The surface of 5-formyltetrahydrofolate cyclo-ligase from Bacteroidales posed a problem of mixed chemistry. An arginine-rich helix lay among hydrophobic side chains and loops bearing both kinds of charge, so a binder had to cover nonpolar surface while compensating polar groups for the water it displaced. Every structure and outcome described here was computed, and none was measured by experiment.

Target sequence: MATKTDIRRDIRQLKRMLTDEQKAIAASKCFSRLEQCQEFIDADRILVYASLPDEISTDEFISRWYGRKQIFLPRVNGDDLDILPYRPGDTAEGAFGIDEPTGNECRDISEIDLVVVPAMAFDRRGNRLGRGRGFYDRLLHNATCPLIGAAYAIQIVEHIPAEPHDIKIPTIVTDEETIRIQQYGISNS

Starting minibinder, 88 residues: MSKKPRLSLAEAERRLYAAAEAKDPAAVIDVIERNQGRAILIVIMRLISKFSRADRRRIFQRLGELNGVKVLSDEEADEEEERLAAYR

Predicted starting complex, target first:
């Protein structure tokens, strides 16, 4: 059984095998699938990650939907993530070279209609493997809105070691498919 | 160099599942030498956890050679992850 560390290392190696062209096509396919989900169609206020270089890119999705949906981005604040409105040109390069919202109009998770969630990996039981900092687990603890994971298809693994307090992600979109987890209880098969 | 016939995606996929069942990394390497598309990477990731750490490393090394991509050492991968995690 692979450890969380092993899974993260394997995923990192596989993502390096993707060319820039493959990444762009995958992002287009993934977010096209998201745009067909009823959860997205119904949502007005959408929290979406600002993609890191090794995440399936949100750049085109944000550009396409800004002004048509209310887009919110996360901003690191200590151990937590703040939720802030996205405004083109109103972001600044954060401490780590990533665009972050610069305003102080933080929103509560209860005001969000859909969260698009990044990961290092997902499995087909709705388990999510993050980078190990717990940001999304804490952010989403009280979320009642739909959650949709977004990842490259290569980030869907056979088994993620889950802990009892880990957030489950009921729907995952990739460049190859939409995965719907229909179970309310544990489905161990 | 590679004199073997190329494999269709369907045949490559079947052979990858058989290699995983047998825990045979050499069979995985044979497949990737004969079909190097993104679809193969997806299948490999579904199956890679069935292989030992050493066998996974061997498979990734061959993938890197075929794609002209440096395979990071465990230390280098951990360092890159720490750097990316700091962006959050």
């Amino acid at each position: 059984m692979a450890t969380k560390t092993d899974i993260r290392r394997d995923i990192r190696q596989l993502k390096r095998m993707l060319t820039d062209e493959q990444k762009a096509i995958a992002a287009s396919k993934c977010f096209s699938r998201l745009e067909q989900c009823q959860e997205f169609i119904d949502a007005d206020r959408i929290l979406v990650y600002a993609s890191l270089p090794d995440e399936i890119s949100t750049d085109e999705f944000i550009s396409r939907w800004y002004g048509r949906k209310q887009i919110f981005l996360p901003r690191v604040n200590g151990d937590d993530l703040d939720i802030l409105p996205y405004r083109p040109g109103d972001t600044a390069e954060g401490a780590f070279g990533i665009d972050e919202p610069t305003g102080n109009e933080c929103r509560d998770i209860s005001e969000i209609d859909l969260v698009v969630v990044p990961a290092m990996a997902f499995d087909r039981r709705g388990n999510r493997l993050g980078r190990g900092r717990g940001f999304y687990d804490r952010l989403l603890h009280n979320a009642t809105c739909p959650l949709i994971g977004a990842a490259y298809a290569i980030q869907i693994v056979e088994h993620i070691p889950a802990e009892p307090h880990d957030i489950k992600i009921p729907t995952i979109v990739t460049d190859e498919e939409t995965i719907r987890i229909q179970q309310y209880g544990i489905s161990n098969s | 160099m590679s004199k073997k016939p190329r494999l269709s995606l369907a045949e490559a996929e079947r052979r990858l599942y058989a290699a995983a069942e047998a825990k045979d990394p050499a069979a995985v390497i044979d497949v990737i030498e004969r079909n190097q598309g993104r679809a193969i990477l997806i299948v490999i990731m579904r199956l890679i956890s069935k292989f030992s750490r050493a066998d996974r490393r061997r498979i990734f090394q061959r993938l890197g050679e075929l794609n002209g991509v440096k395979v990071l050492s465990d230390e280098e991968a951990d360092e890159e992850e720490e750097r990316l995690a700091a962006y959050r």

Binder helix 3 lay against target L14, M17 and I154, helix 4 crossed target D10 and Q13, and helix 5 ran past target R9, R12 and R131. Each variant introduced substitutions into the baseline, the best binder up to that point.

## Variant 1: positions 63, 71 and 77

L63->K + V71->I + A77->T left the ranking essentially unchanged and was not kept. Lysine leaned on target M17 as leucine had, and position 71 stayed peripheral. Where alanine had only grazed target R12, threonine packed against R9 and R12 and hydrogen-bonded to Q13, yet the added contacts brought no net gain.

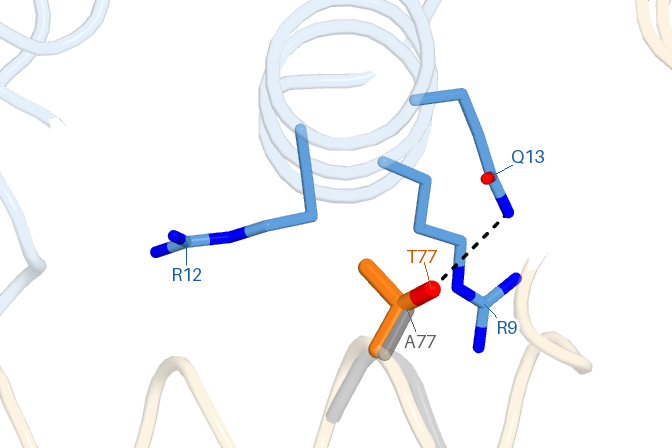
A77->T is shown beside target R9, R12 and Q13, with the old side chain gray, the new one orange and target residues blue. Only one of the repeated predictions is pictured each time, with dashes for its possible hydrogen bonds; the text counts only contacts that most of the models share.

## Variant 2: position 64

G64->M ranked worse. The helix 4 glycine had lain just within reach of target M17, perhaps leaving too little room for a long side chain. The variant could not be placed reliably, so crowding remained a conjecture.

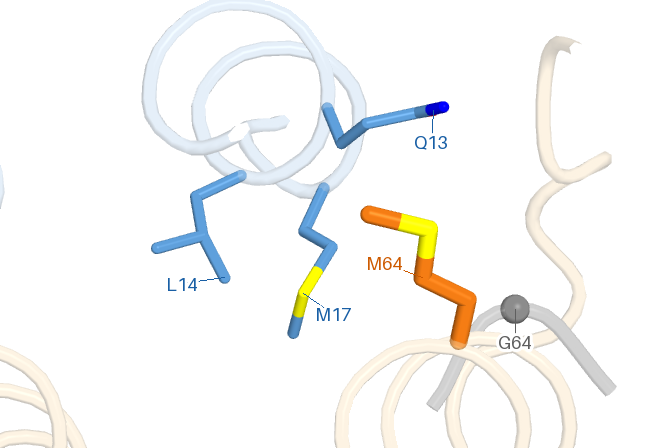
G64->M is shown with target Q13, L14 and M17.

## Variant 3: positions 67, 74 and 81

N67->W + D74->L + E81->K was expected to reduce affinity sharply. Binder N67 had scarcely met target M17, but D74 had formed a salt bridge with target R9, and E81 with target R12 and R131. Removing one negative charge and reversing another was a plausible cause, although no dependable complex emerged to show it.

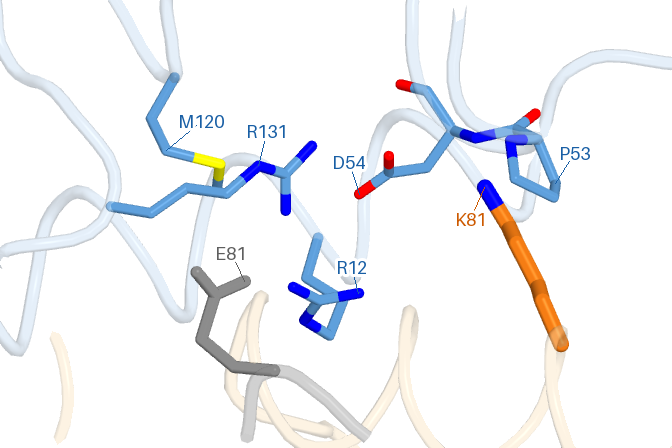
E81->K is overlaid on the earlier pose, near target R12, D54 and R131.

## Variant 4: position 81

E81->R alone ranked far worse. The binding mode became uncertain, but the single substitution showed that this position mattered. A cation now replaced a carboxylate that had bridged target R12 and R131, presumably turning attraction into repulsion.

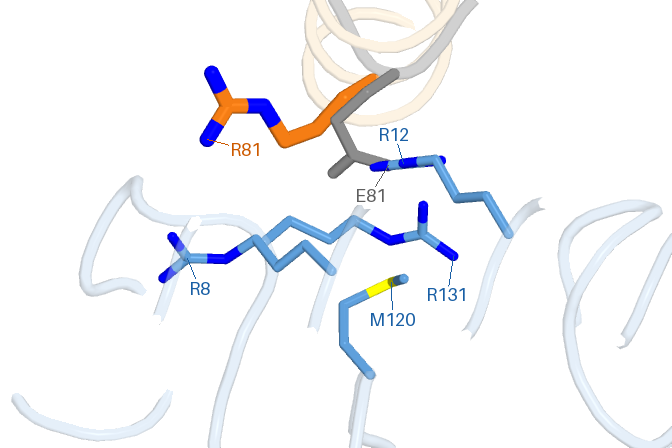
E81->R appears among target R8, R12, M120 and R131.

## Variant 5: positions 42 and 74

With I42->F + D74->S, the modelled interface deteriorated severely. Isoleucine had fitted against target A153, I154 and E176, where a rigid ring may have been awkward, and serine lacked the charge to pair with target R9. No reliable structure resulted, and the two effects could not be separated.

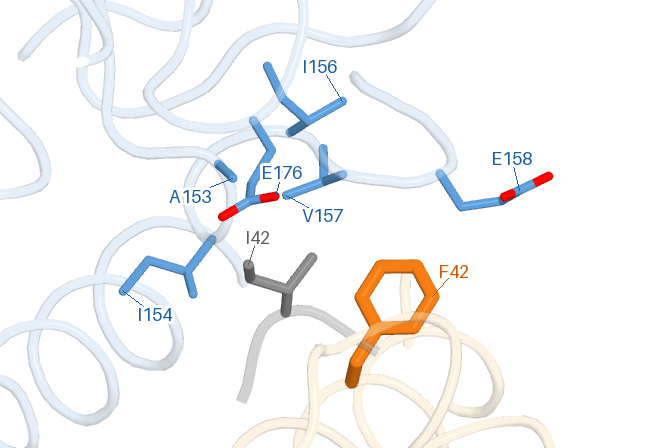
I42->F is laid onto the earlier pose beside target A153, I154 and E176.

## Variant 6: positions 57 and 84

R57->I + L84->I ranked level with the baseline, which stayed in place. Position 57 gave up a marginal contact with target Q13, while position 84 shifted from target D54 to R131. Both sites appeared to tolerate these substitutions.

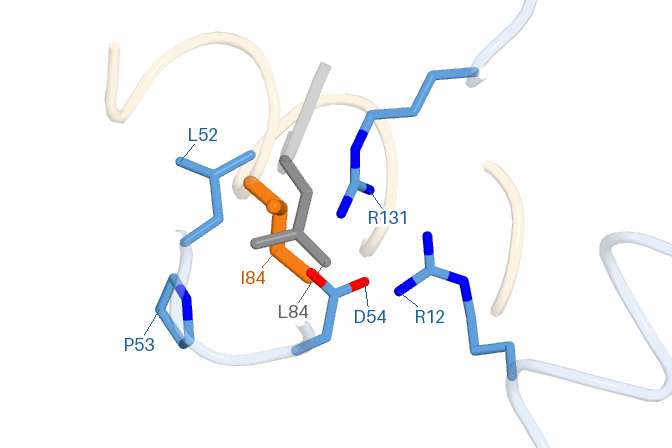
L84->I is shown with target P53, D54 and R131.

## Variant 7: positions 56 and 81

R56->Q + E81->F ranked far worse. Both original residues had made salt bridges, the arginine with target D6 and D10 and the glutamate with target R12 and R131. Neutral replacements could sustain neither set, which may explain why no convincing placement was found.

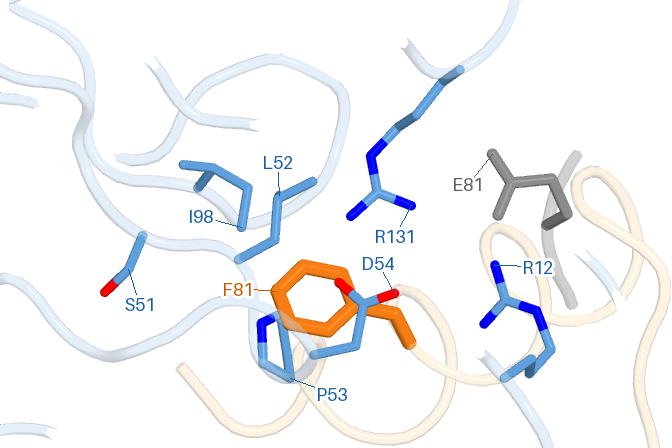
E81->F is superimposed on the earlier pose among target R12, L52, D54 and R131.

## Variant 8: positions 56, 85 and 87

R56->K + A85->G + Y87->R improved the modelled interface and became the baseline. Lysine kept the salt bridge to target D10 and packed against it, though the bridge to D6 disappeared. Glycine made a backbone hydrogen bond to target R133, which alanine had hardly reached. Arginine retained tyrosine's contacts with target F96 and I98 but lost L52. The gain could not be assigned to any one substitution.

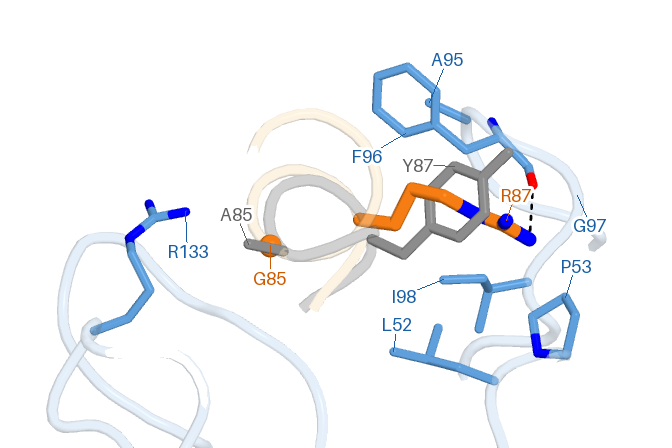
Y87->R + A85->G is shown with target L52, F96, I98 and R133.

## Variant 9: positions 38 and 87

R38->H + R87->I was expected to leave affinity about the same and was set aside. Histidine lost the salt bridges to target D175 and E176, but also escaped the like charge of target K29, a possible compensation. Isoleucine still rested on target F96, though no longer on I98.

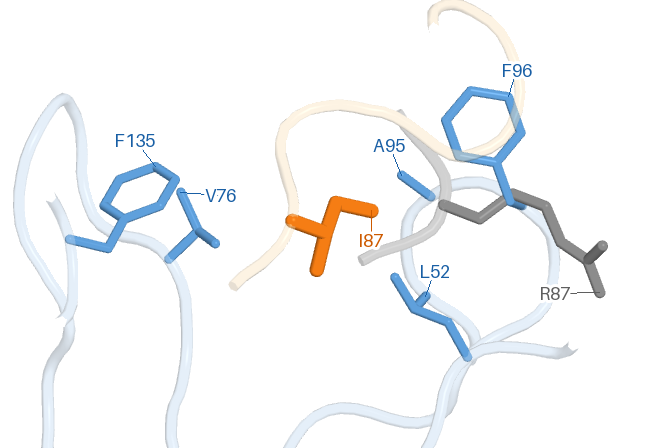
R87->I appears near target L52, F96 and F135, with the old binder laid onto the new pose.

## Variant 10: position 45

M45->Q ranked far better and was carried forward. Methionine had packed against target I11, L14, I154 and V157. Glutamine preserved most of this packing and added a hydrogen bond to the backbone of target I156. Its methylene groups probably satisfied the nonpolar surroundings while its amide supplied a polar partner. A patch lined with hydrophobic side chains can still offer backbone groups for hydrogen bonding.

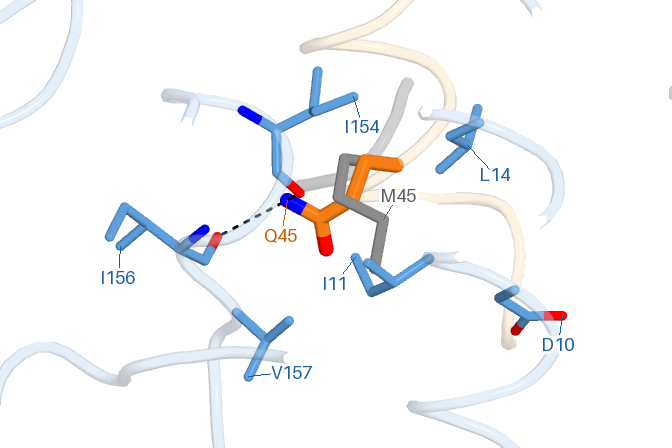
M45->Q is shown among target I11, L14, I154, I156 and V157.

## Variant 11: position 81

E81->R, repeated on the updated baseline, was expected to reduce affinity. This time the complex could be interpreted: the salt bridges to target R12 and R131 were gone, and the new arginine sat close to R12. This supported the repulsion inferred earlier.

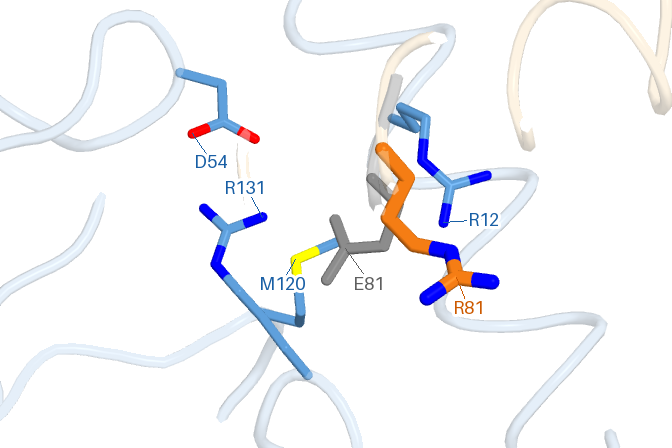
E81->R is shown beside target R12, D54, M120 and R131.

## Variant 12: positions 41 and 71

Under L41->H + V71->T, the modelled interface deteriorated greatly. Leucine had packed against target M17, whereas the more polar histidine only skimmed L14, M17 and I154. Binder I42 also lost contact with target E176. Position 71 was marginal before and after, making position 41 the likelier cause, although it was not tested alone.

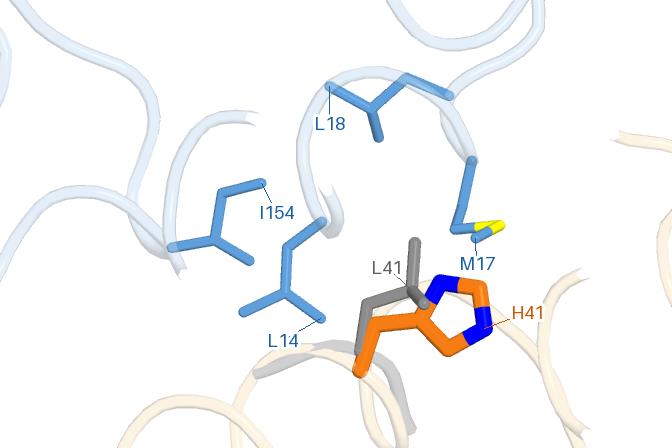
L41->H appears with target L14, M17, L18 and I154.

## Variant 13: position 42

I42->R made no appreciable difference to the ranking and was not adopted. Arginine maintained the packing against target A153 and I154 and hydrogen-bonded to the backbone at A153 and I156. It also approached target R124, whose positive charge may have cancelled the benefit.

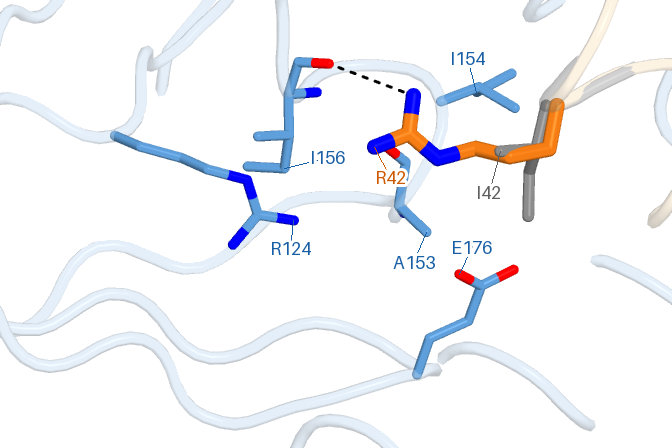
I42->R is shown near target R124, A153, I154 and I156.

## Variant 14: positions 77 and 81

A77->S + E81->D was expected to enhance affinity, and both substitutions entered the baseline. Serine turned alanine's glancing contact with target R12 into a hydrogen bond. The shorter aspartate stopped packing against target R131 but kept the salt bridges to both R12 and R131. Farther along, binder R88 gained a backbone-to-backbone hydrogen bond with target V76. The pair may have seated the end of the binder better, though their separate contributions were unknown.

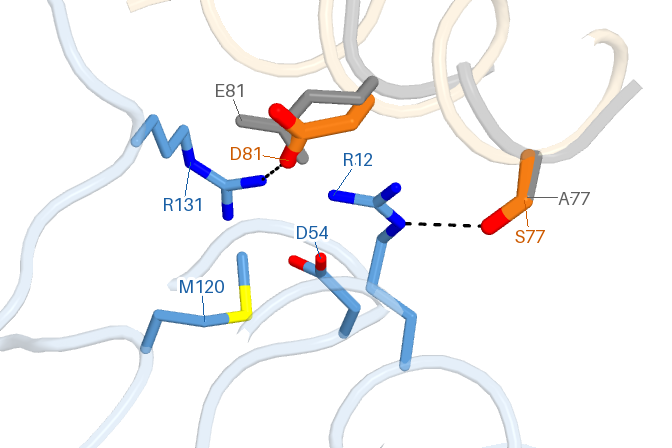
E81->D + A77->S is shown with target R12, D54, M120 and R131.

## Variant 15: positions 41, 60 and 81

L41->Y + F60->L + D81->Q ranked far worse. Tyrosine lay against target L14 and I154 instead of M17 and L18, while position 60 kept its contacts with target Q13 and L14. Glutamine hydrogen-bonded to target R131 but formed no salt bridges, and the backbone bond between binder R88 and target V76 vanished. The lost charge and the displaced packing were both plausible causes.

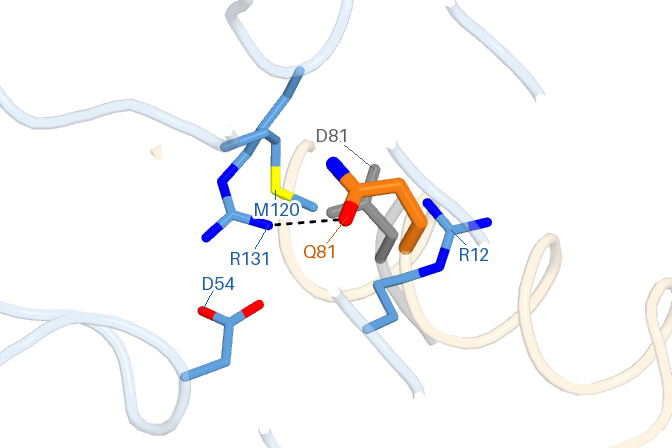
D81->Q appears beside target R12, D54, M120 and R131.

## Variant 16: positions 41, 72 and 77

L41->V + L72->V + S77->L was expected to reduce affinity greatly. The shorter valine at position 41 no longer reached target M17 and L18, whereas position 72 kept its backbone bond to target Q13 and its packing against R16. Leucine at position 77 traded the hydrogen bond to target R12 for packing on R9, R12 and Q13. Binder Q45 also lost its bond to the backbone of target I154, and binder D78 its salt bridge to target R12, suggesting that the disturbance had spread.

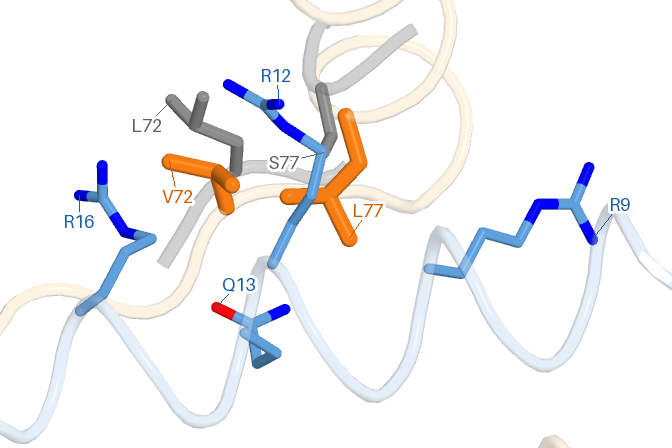
S77->L + L72->V is shown with target R9, R12, Q13 and R16.

## The final design and the target's preferences

Variant 14 was the best design overall and ranked far better than the start. It carried M45->Q + R56->K + A77->S + E81->D + A85->G + Y87->R, and its interface was predicted with confidence.

Final sequence: MSKKPRLSLAEAERRLYAAAEAKDPAAVIDVIERNQGRAILIVIQRLISKFSRADKRRIFQRLGELNGVKVLSDEESDEEDERLGARR

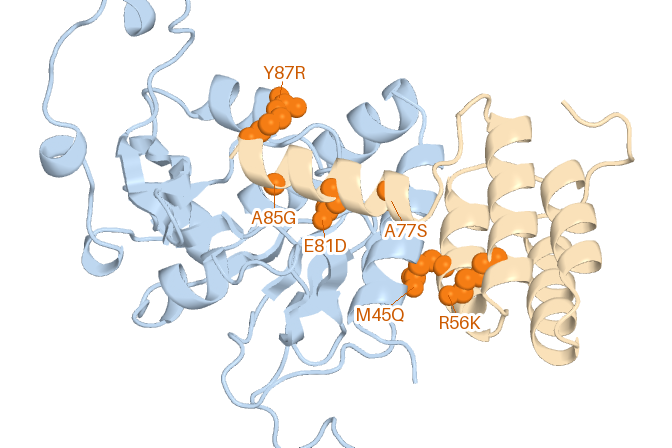
The final complex is shown with the target pale blue, the binder pale orange and the side chains that differ from the start as orange spheres.

The predictions favored an acidic face on binder helix 5. Aspartate or glutamate at position 81 bridged target R12 and R131, while binder D74 and D78 paired with target R9. A small hydrogen-bonding residue at position 77 did well alongside D81. Every variant with a neutral or positive residue at position 81 ranked worse, as did both combinations that removed D74.

On helix 3, the clearest single gain came from glutamine at position 45, which combined nonpolar packing with hydrogen bonding to the target's backbone. Leucine appeared to suit position 41, against target M17 and L18, since histidine, tyrosine and valine each accompanied large losses, though always with other substitutions. Position 42 accepted isoleucine or arginine against target A153 and I154.

On helix 4, the favored designs kept a cation at position 56 opposite target D10, phenylalanine at position 60 against target Q13 and L14, and glycine rather than methionine at position 64. Overall, the predictions argued against placing positive charge beside target R12 and R131, disturbing the packing around target M17, or assuming that an added contact would be enough to improve a design.